# Side-chain chemistry of a minibinder against GLIPR1-like protein 1

The site considered here on GLIPR1-like protein 1, from Laurasiatheria, posed a mixed chemical problem. It set a β-strand edge, with backbone groups available for hydrogen bonding, beside helices and loops bearing both nonpolar and charged side chains. A binder had to cover the former while compensating the latter for any water displaced.

The target sequence was: MVYGNKLNFLWTLGFYLVASQTPTVPSIEDKKFIEDCVAAHNEMRRTVQPSAANMKYMSWDEGLAKTAKAWANKCKYQRKTCSEKPYQCHPTFKYVGENIWLGGSYQFKPEFAIGLWCNEKMIYNYSTLHCSKACGHYTQVVWADSYKVGCAMAICPQLQGAATAIFVCDYGPL

The starting minibinder, of 79 residues, was: EKLKPEDFEKKGIKVIPHDDPNSFEFFFPKDGIFYQVDVTNGIYVTLNILKDGISFQKVFKAKSVEELEEKIEEFEKLI

All structures and binding outcomes below came from computation, not experiment.

In the starting model, the binder's fourth strand paired with the target backbone at Ile100 and Leu102, while its other strands lay against the target helix spanning Leu116 to Ile123. Each candidate was made from the running best, and its mutations were carried forward only if predicted binding improved.

## D52W and Q57F

Binder Asp52, in the loop before the fourth strand, had grazed target Arg79. Gln57, on that strand, had rested on target Trp101 and hydrogen-bonded to the backbone of Leu102 and Gly104. When binding was computed for the double mutant, the result was a large loss. No reliable complex emerged, so neither aromatic replacement could be singled out.

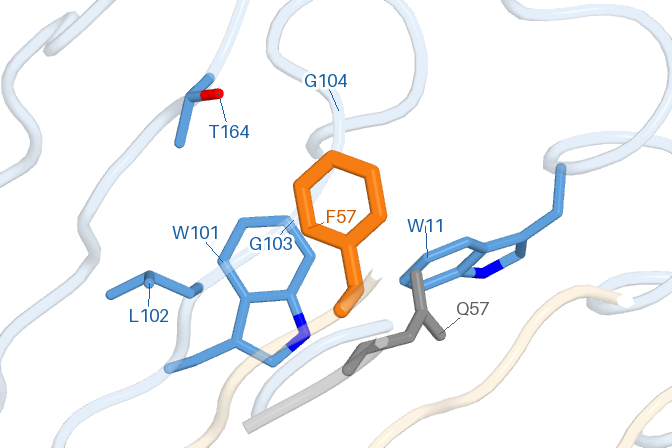
Q57F, with the old side chain gray, the new one orange and target residues, including Trp101, Leu102 and Gly104, blue. The close-ups each come from a single predicted structure, whose polar contacts are dashed; the text goes by what most predictions agree on, which may be fewer bonds.

## L78K

Leu78, on the binder's second helix, had only brushed target Tyr77 and Gln160. L78K was predicted to be roughly neutral for binding and was not retained. The lysine found no lasting partner, suggesting that this peripheral position could accept a charge at little cost.

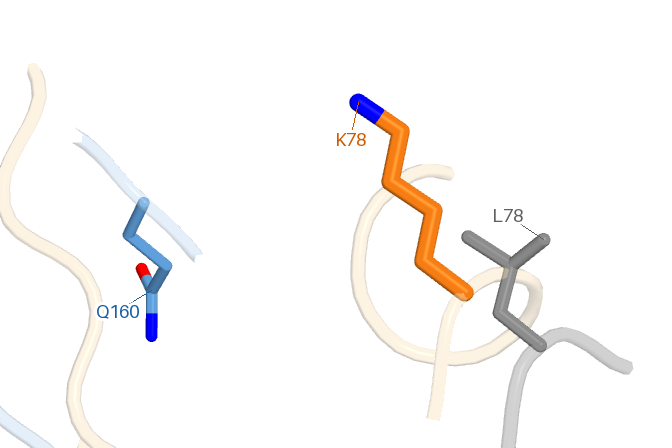
L78K beside target Gln160.

## P29D and S55I

Pro29, on the binder's first strand, had touched target Ile123. Binder Ser55 had paired with the target strand, lain against Trp101 and hydrogen-bonded to Trp117. Carrying both mutations, the binder formed a far weaker predicted interaction than the running best, and could not be placed with confidence. A charge beside isoleucine or the loss of the serine hydroxyl might have been responsible.

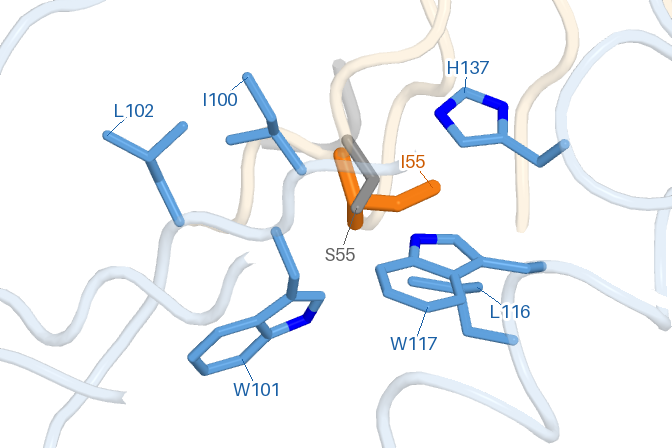
S55I, laid onto the earlier design's pose, among target Ile100, Trp101, Leu102 and Trp117.

## G53R and L78K

Gly53, in the binder's loop, had made backbone hydrogen bonds to target Ile100 and His137, while Leu78 had skimmed target Tyr77 and Gln160. With both mutations installed, the candidate was predicted to be a superior binder and became the running best.

The binder shifted in the site. Arg53 kept the backbone bonds, lay along target Arg79 and Gly136, and hydrogen-bonded to Gln140 and the backbone of Glu98 and Gly136. Its long side chain, rich in hydrogen-bond donors, apparently outweighed the like charge of Arg79. Binder Lys78 hardly met the target and had been neutral alone, making arginine the likelier cause.

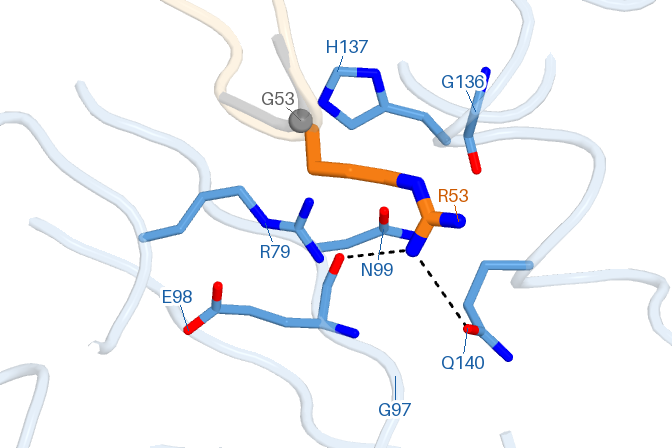
G53R among target Arg79, Glu98, Gly136, His137 and Gln140.

## K51Y

Lys51, on the binder's third strand, had made only glancing contact with target His137. Versus the running best, K51Y was predicted to bind better, and it was kept. Tyr51 settled against target Lys133, while binder Asp52 gained a salt bridge to target Arg79 and a backbone bond to Lys133. A ring probably suited the hydrocarbon stem of Lys133 better than another positive charge had.

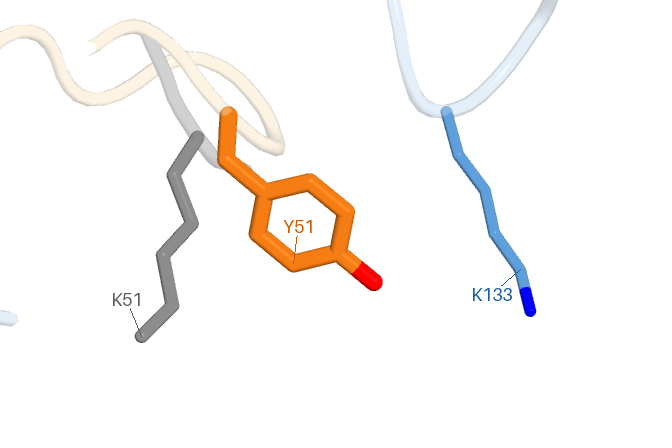
K51Y beside target Lys133.

## R53G

This reversion removed the binder arginine that had lain against target Arg79, Glu98, Gly136 and Gln140. The predicted result was a large loss of binding. Gly53 held only the backbone bonds, and both the Tyr51 contact and the Asp52 salt bridge disappeared. The arginine side chain thus seemed to anchor the surrounding binder loop as well as make its own contacts.

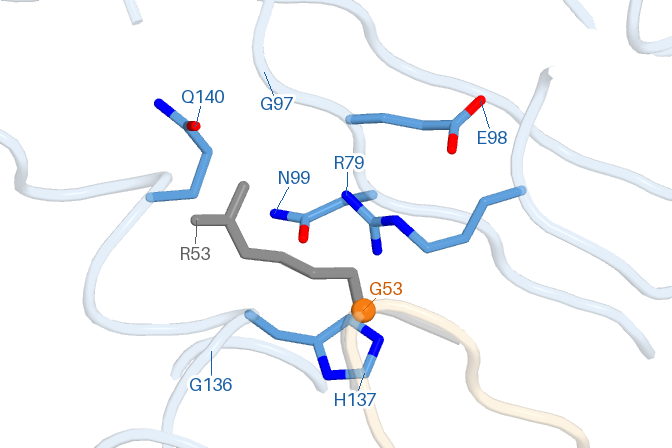
R53G among target Arg79, Glu98, Gly136 and Gln140.

## Q57L

Binder Gln57 had leaned on target Trp101 and paired with the backbone of Leu102. Q57L was predicted to be strongly detrimental to binding, and it left no well-defined complex. Since leucine could in principle make the same backbone bond, the polarity or shape of glutamine probably mattered.

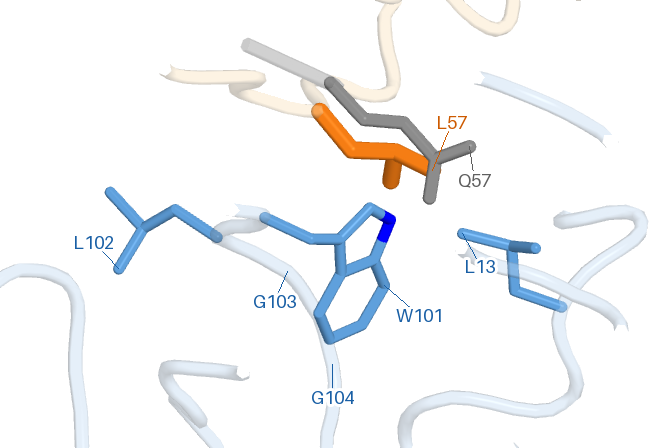
Q57L near target Trp101, Leu102, Gly103 and Gly104.

## Y51Q and I54Q

Binder Tyr51 had covered target Lys133, and Ile54, on the fourth strand, had nestled among target Gln78, Arg79 and Ile100. With glutamine at both positions, the modelled interaction was far weaker than that of the running best. No dependable binding geometry was found. Lost nonpolar packing was a plausible cause, though it could not be assigned to either mutation.

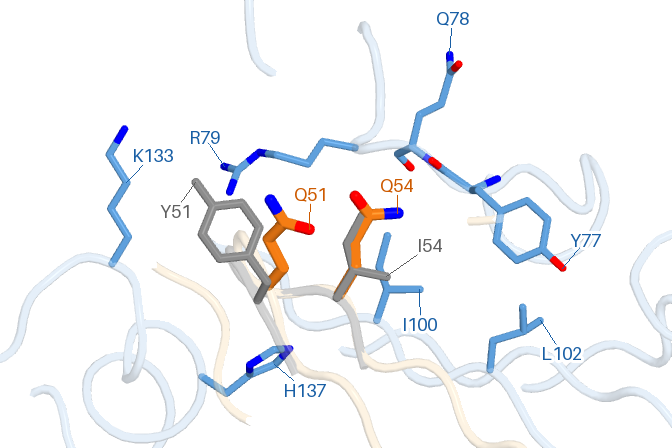
I54Q and Y51Q with target Gln78, Arg79, Ile100 and Lys133.

## I79L

Ile79, the binder's C-terminal residue, had rested on target Tyr77. With leucine installed, the candidate was predicted to be an inferior binder. Leu79 made no persistent contact, binder Phe56 left target Leu102, and binder Phe75 left target Gln160. Because the two residues are isomers, side-chain branching probably counted for more than hydrophobicity.

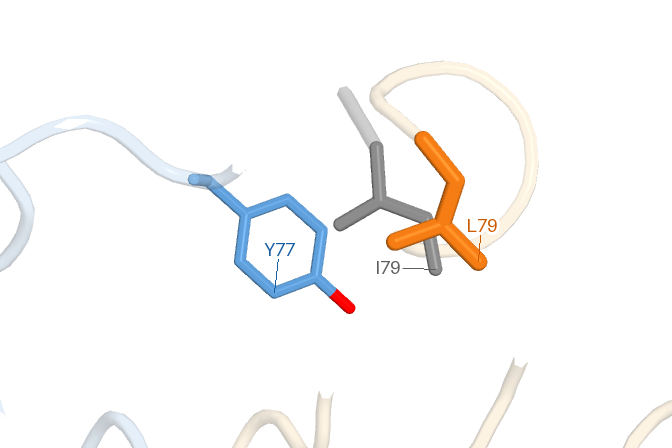
I79L beside target Tyr77.

## L50M

Leu50, on the binder's third strand, had sat among target Leu116, Trp117, Glu120 and His137. L50M was predicted to bind about as well as the running best, so leucine stayed. Methionine met the same partners, and binder Gln36 gained a hydrogen bond to target Asn119. The patch appeared to accept either similarly sized nonpolar chain.

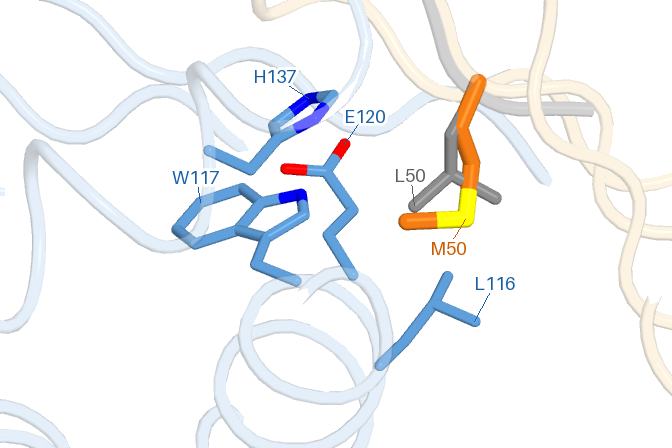
L50M among target Leu116, Trp117, Glu120 and His137.

## R53S

Serine replaced binder Arg53, which had hydrogen-bonded to target Gln140 and the backbone of Glu98 and Gly136. Computed binding showed a large loss relative to the running best. Ser53 bonded to target Arg79 and touched Glu98, but lost Gly136 and Gln140, and binder Tyr51 left target Lys133. Removing the charge repulsion apparently did not repay the shorter reach.

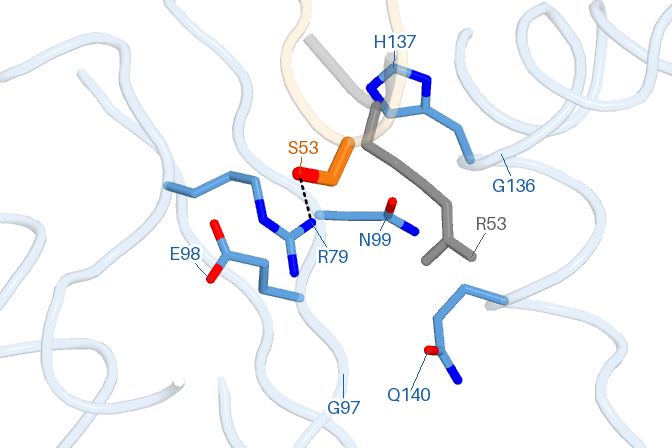
R53S near target Arg79, Glu98, Gly136 and Gln140.

## D52E and K78N

Binder Asp52 had formed a salt bridge with target Arg79 and a backbone bond with Lys133, whereas binder Lys78 had scarcely reached target Tyr77. Together, the mutations were predicted to be detrimental to binding. Glu52 only grazed its partners, the Tyr51 contact was lost, and Asn78 remained marginal. Glutamate's extra methylene may have misplaced the charge, although D52E was not tested alone.

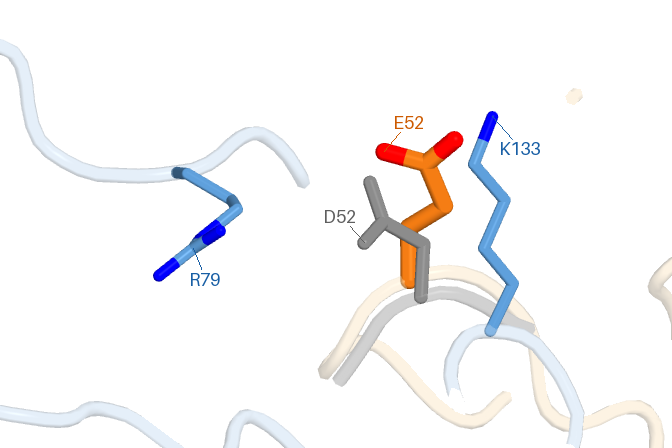
D52E with target Arg79 and Lys133.

## F27M and S55L

Phe27, on the binder's first strand, had lain against target Asn119 and Met122. Binder Ser55 had supplemented the strand pairing with hydrogen bonds to target Trp117 and the Ile100 backbone. Carrying both mutations, the binder formed a weaker predicted interaction.

Met27 kept the same neighbours. Leu55 preserved the pairing and pressed against target Trp101, Leu116 and Trp117, but lacked the hydroxyl's bonds, and binder residues 50 to 52 each lost contact with a partner or a bond to it. Added bulk in a polar niche was one possible explanation.

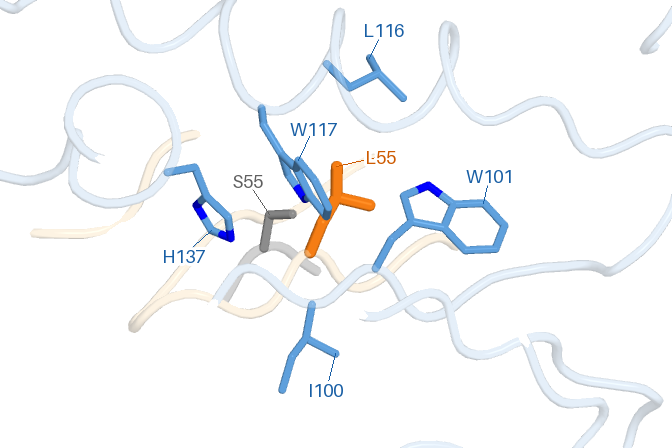
S55L among target Ile100, Trp101, Leu116 and Trp117.

## S55L

This candidate replaced only binder Ser55, the hydrogen-bond partner of target Ile100 and Trp117. With leucine installed, it was predicted to be a far inferior binder, and no trustworthy placement was obtained. This supported a need for a small polar residue here. The contacts did not explain why the loss had been milder alongside F27M.

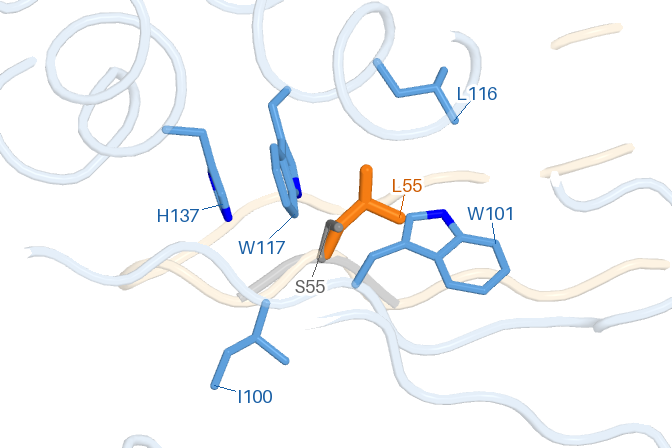
S55L near target Ile100, Trp117 and His137.

## P29V

By this stage Pro29, on the binder's first strand, had no consistent target contact. Versus the running best, P29V was predicted to bind better, and it was carried forward. Val29 reached target Ile123, although binder Phe75 lost target Gln160. Valine plausibly helped both by meeting a nonpolar partner and by suiting a β-strand better than proline.

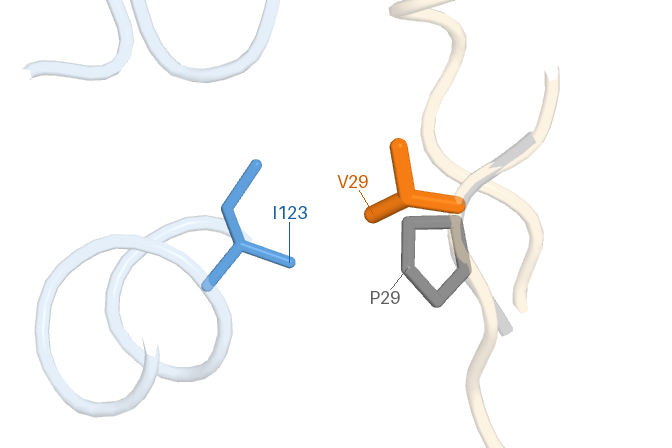
P29V beside target Ile123.

## R53S in the Val29 background

Binder Arg53, still lying against target Arg79, Glu98, Gly136 and Gln140, was again changed to serine. The result was a large predicted loss of binding. Ser53 kept the backbone bonds and the Glu98 contact, but binder Tyr51 and Asp52 withdrew from target Lys133. Valine on the first strand seemingly could not make up for a poorly anchored loop.

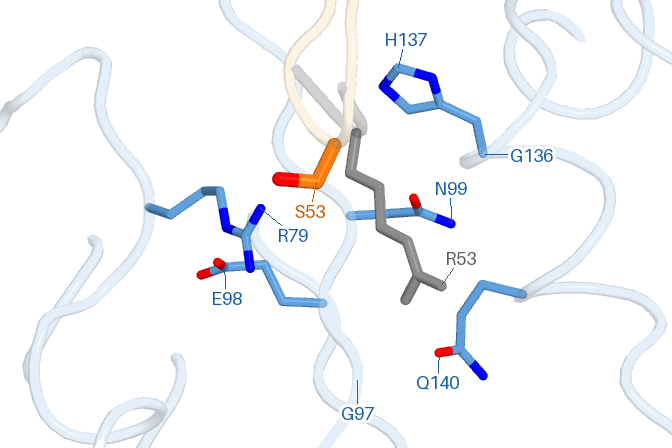
R53S with target Arg79, Glu98, Gly136 and Gln140.

## Q36M and T40G

On the binder's second strand, Gln36 had lightly touched target Leu116, and Thr40 had had no regular partner. Carrying both mutations, the binder formed a stronger predicted interaction and became the running best. Met36 lay against target Asn119 and Met122, while binder Phe27 exchanged Asn119 for Ile123 and binder Leu50 lost target Trp117. Better nonpolar coverage of the helix was a likely reason, but Gly40, though without steady contact, could have contributed indirectly.

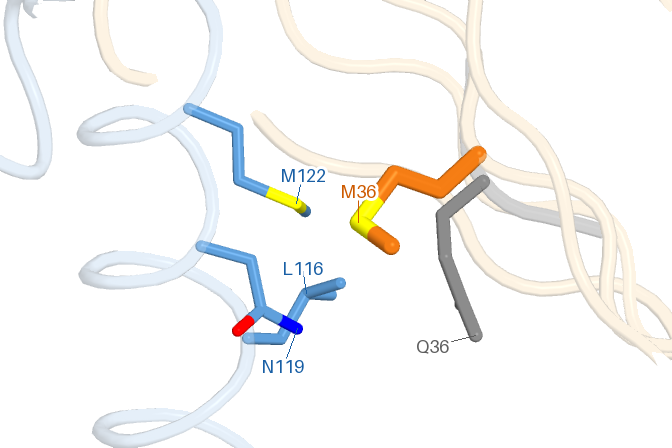
Q36M beside target Leu116, Asn119 and Met122.

## N48L and I54F

Asn48, on the binder's third strand, had touched target Leu116, and binder Ile54 had fitted against target Gln78, Arg79 and Ile100. With both mutations installed, the candidate was predicted to be a far inferior binder. Leu48 kept its partner and Phe54 added target Tyr77 and Leu102, but binder Leu50 lost Leu116, and Tyr51 and Asp52 lost interactions with target Lys133. The larger ring may have displaced the loop, although the mutations were not separated.

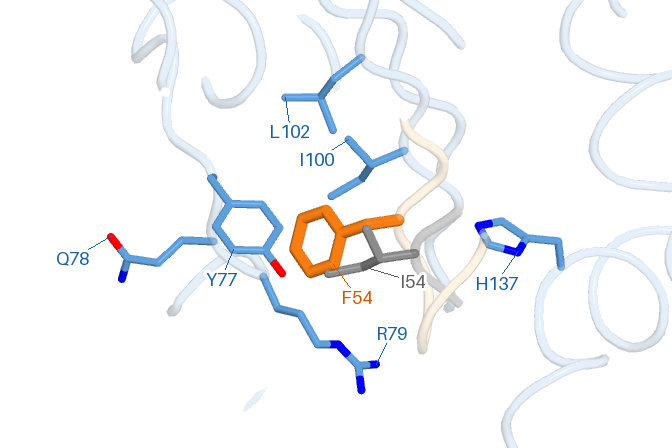
I54F among target Tyr77, Gln78, Arg79, Ile100 and Leu102.

## The resulting design and the preferences of the site

The best design overall carried P29V, Q36M, T40G, K51Y, G53R and L78K, and was predicted to bind far better than the starting design.

Its sequence was: EKLKPEDFEKKGIKVIPHDDPNSFEFFFVKDGIFYMVDVGNGIYVTLNILYDRISFQKVFKAKSVEELEEKIEEFEKKI

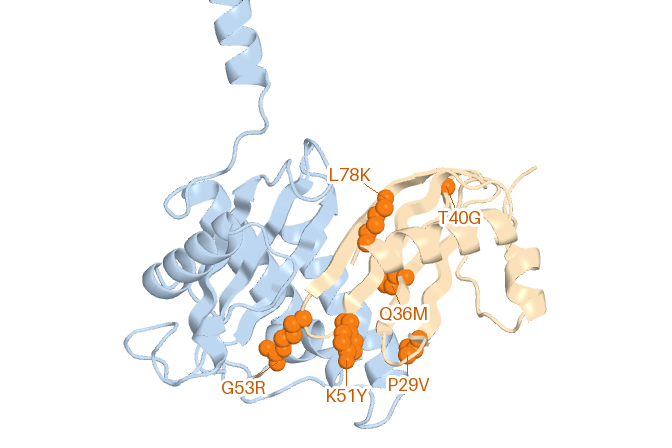
The final complex, with the target pale blue, the binder pale orange and side chains that differ from the start as orange spheres.

The predictions favored a binder strand paired with target Ile100 and Leu102, bearing a compact nonpolar residue at 54, a small hydroxyl at 55 for target Trp117, and glutamine at 57 against target Trp101. Just before it, they favored arginine at 53 to reach target Gly136 and Gln140, tyrosine at 51 against target Lys133, and probably aspartate at 52 for target Arg79.

Along the target helix, the predictions favored nonpolar binder side chains: valine at 29, leucine or methionine at 50, and probably methionine at 36, beside the retained Phe27 and Phe34. Binder position 78 tolerated leucine or lysine, whereas 79 preferred isoleucine to leucine. The clearest changes to avoid were shortening Arg53 and placing leucine at 55 or 57. Added hydrophobic bulk was disfavored where it came with lost hydrogen bonds or a looser hold on target Lys133.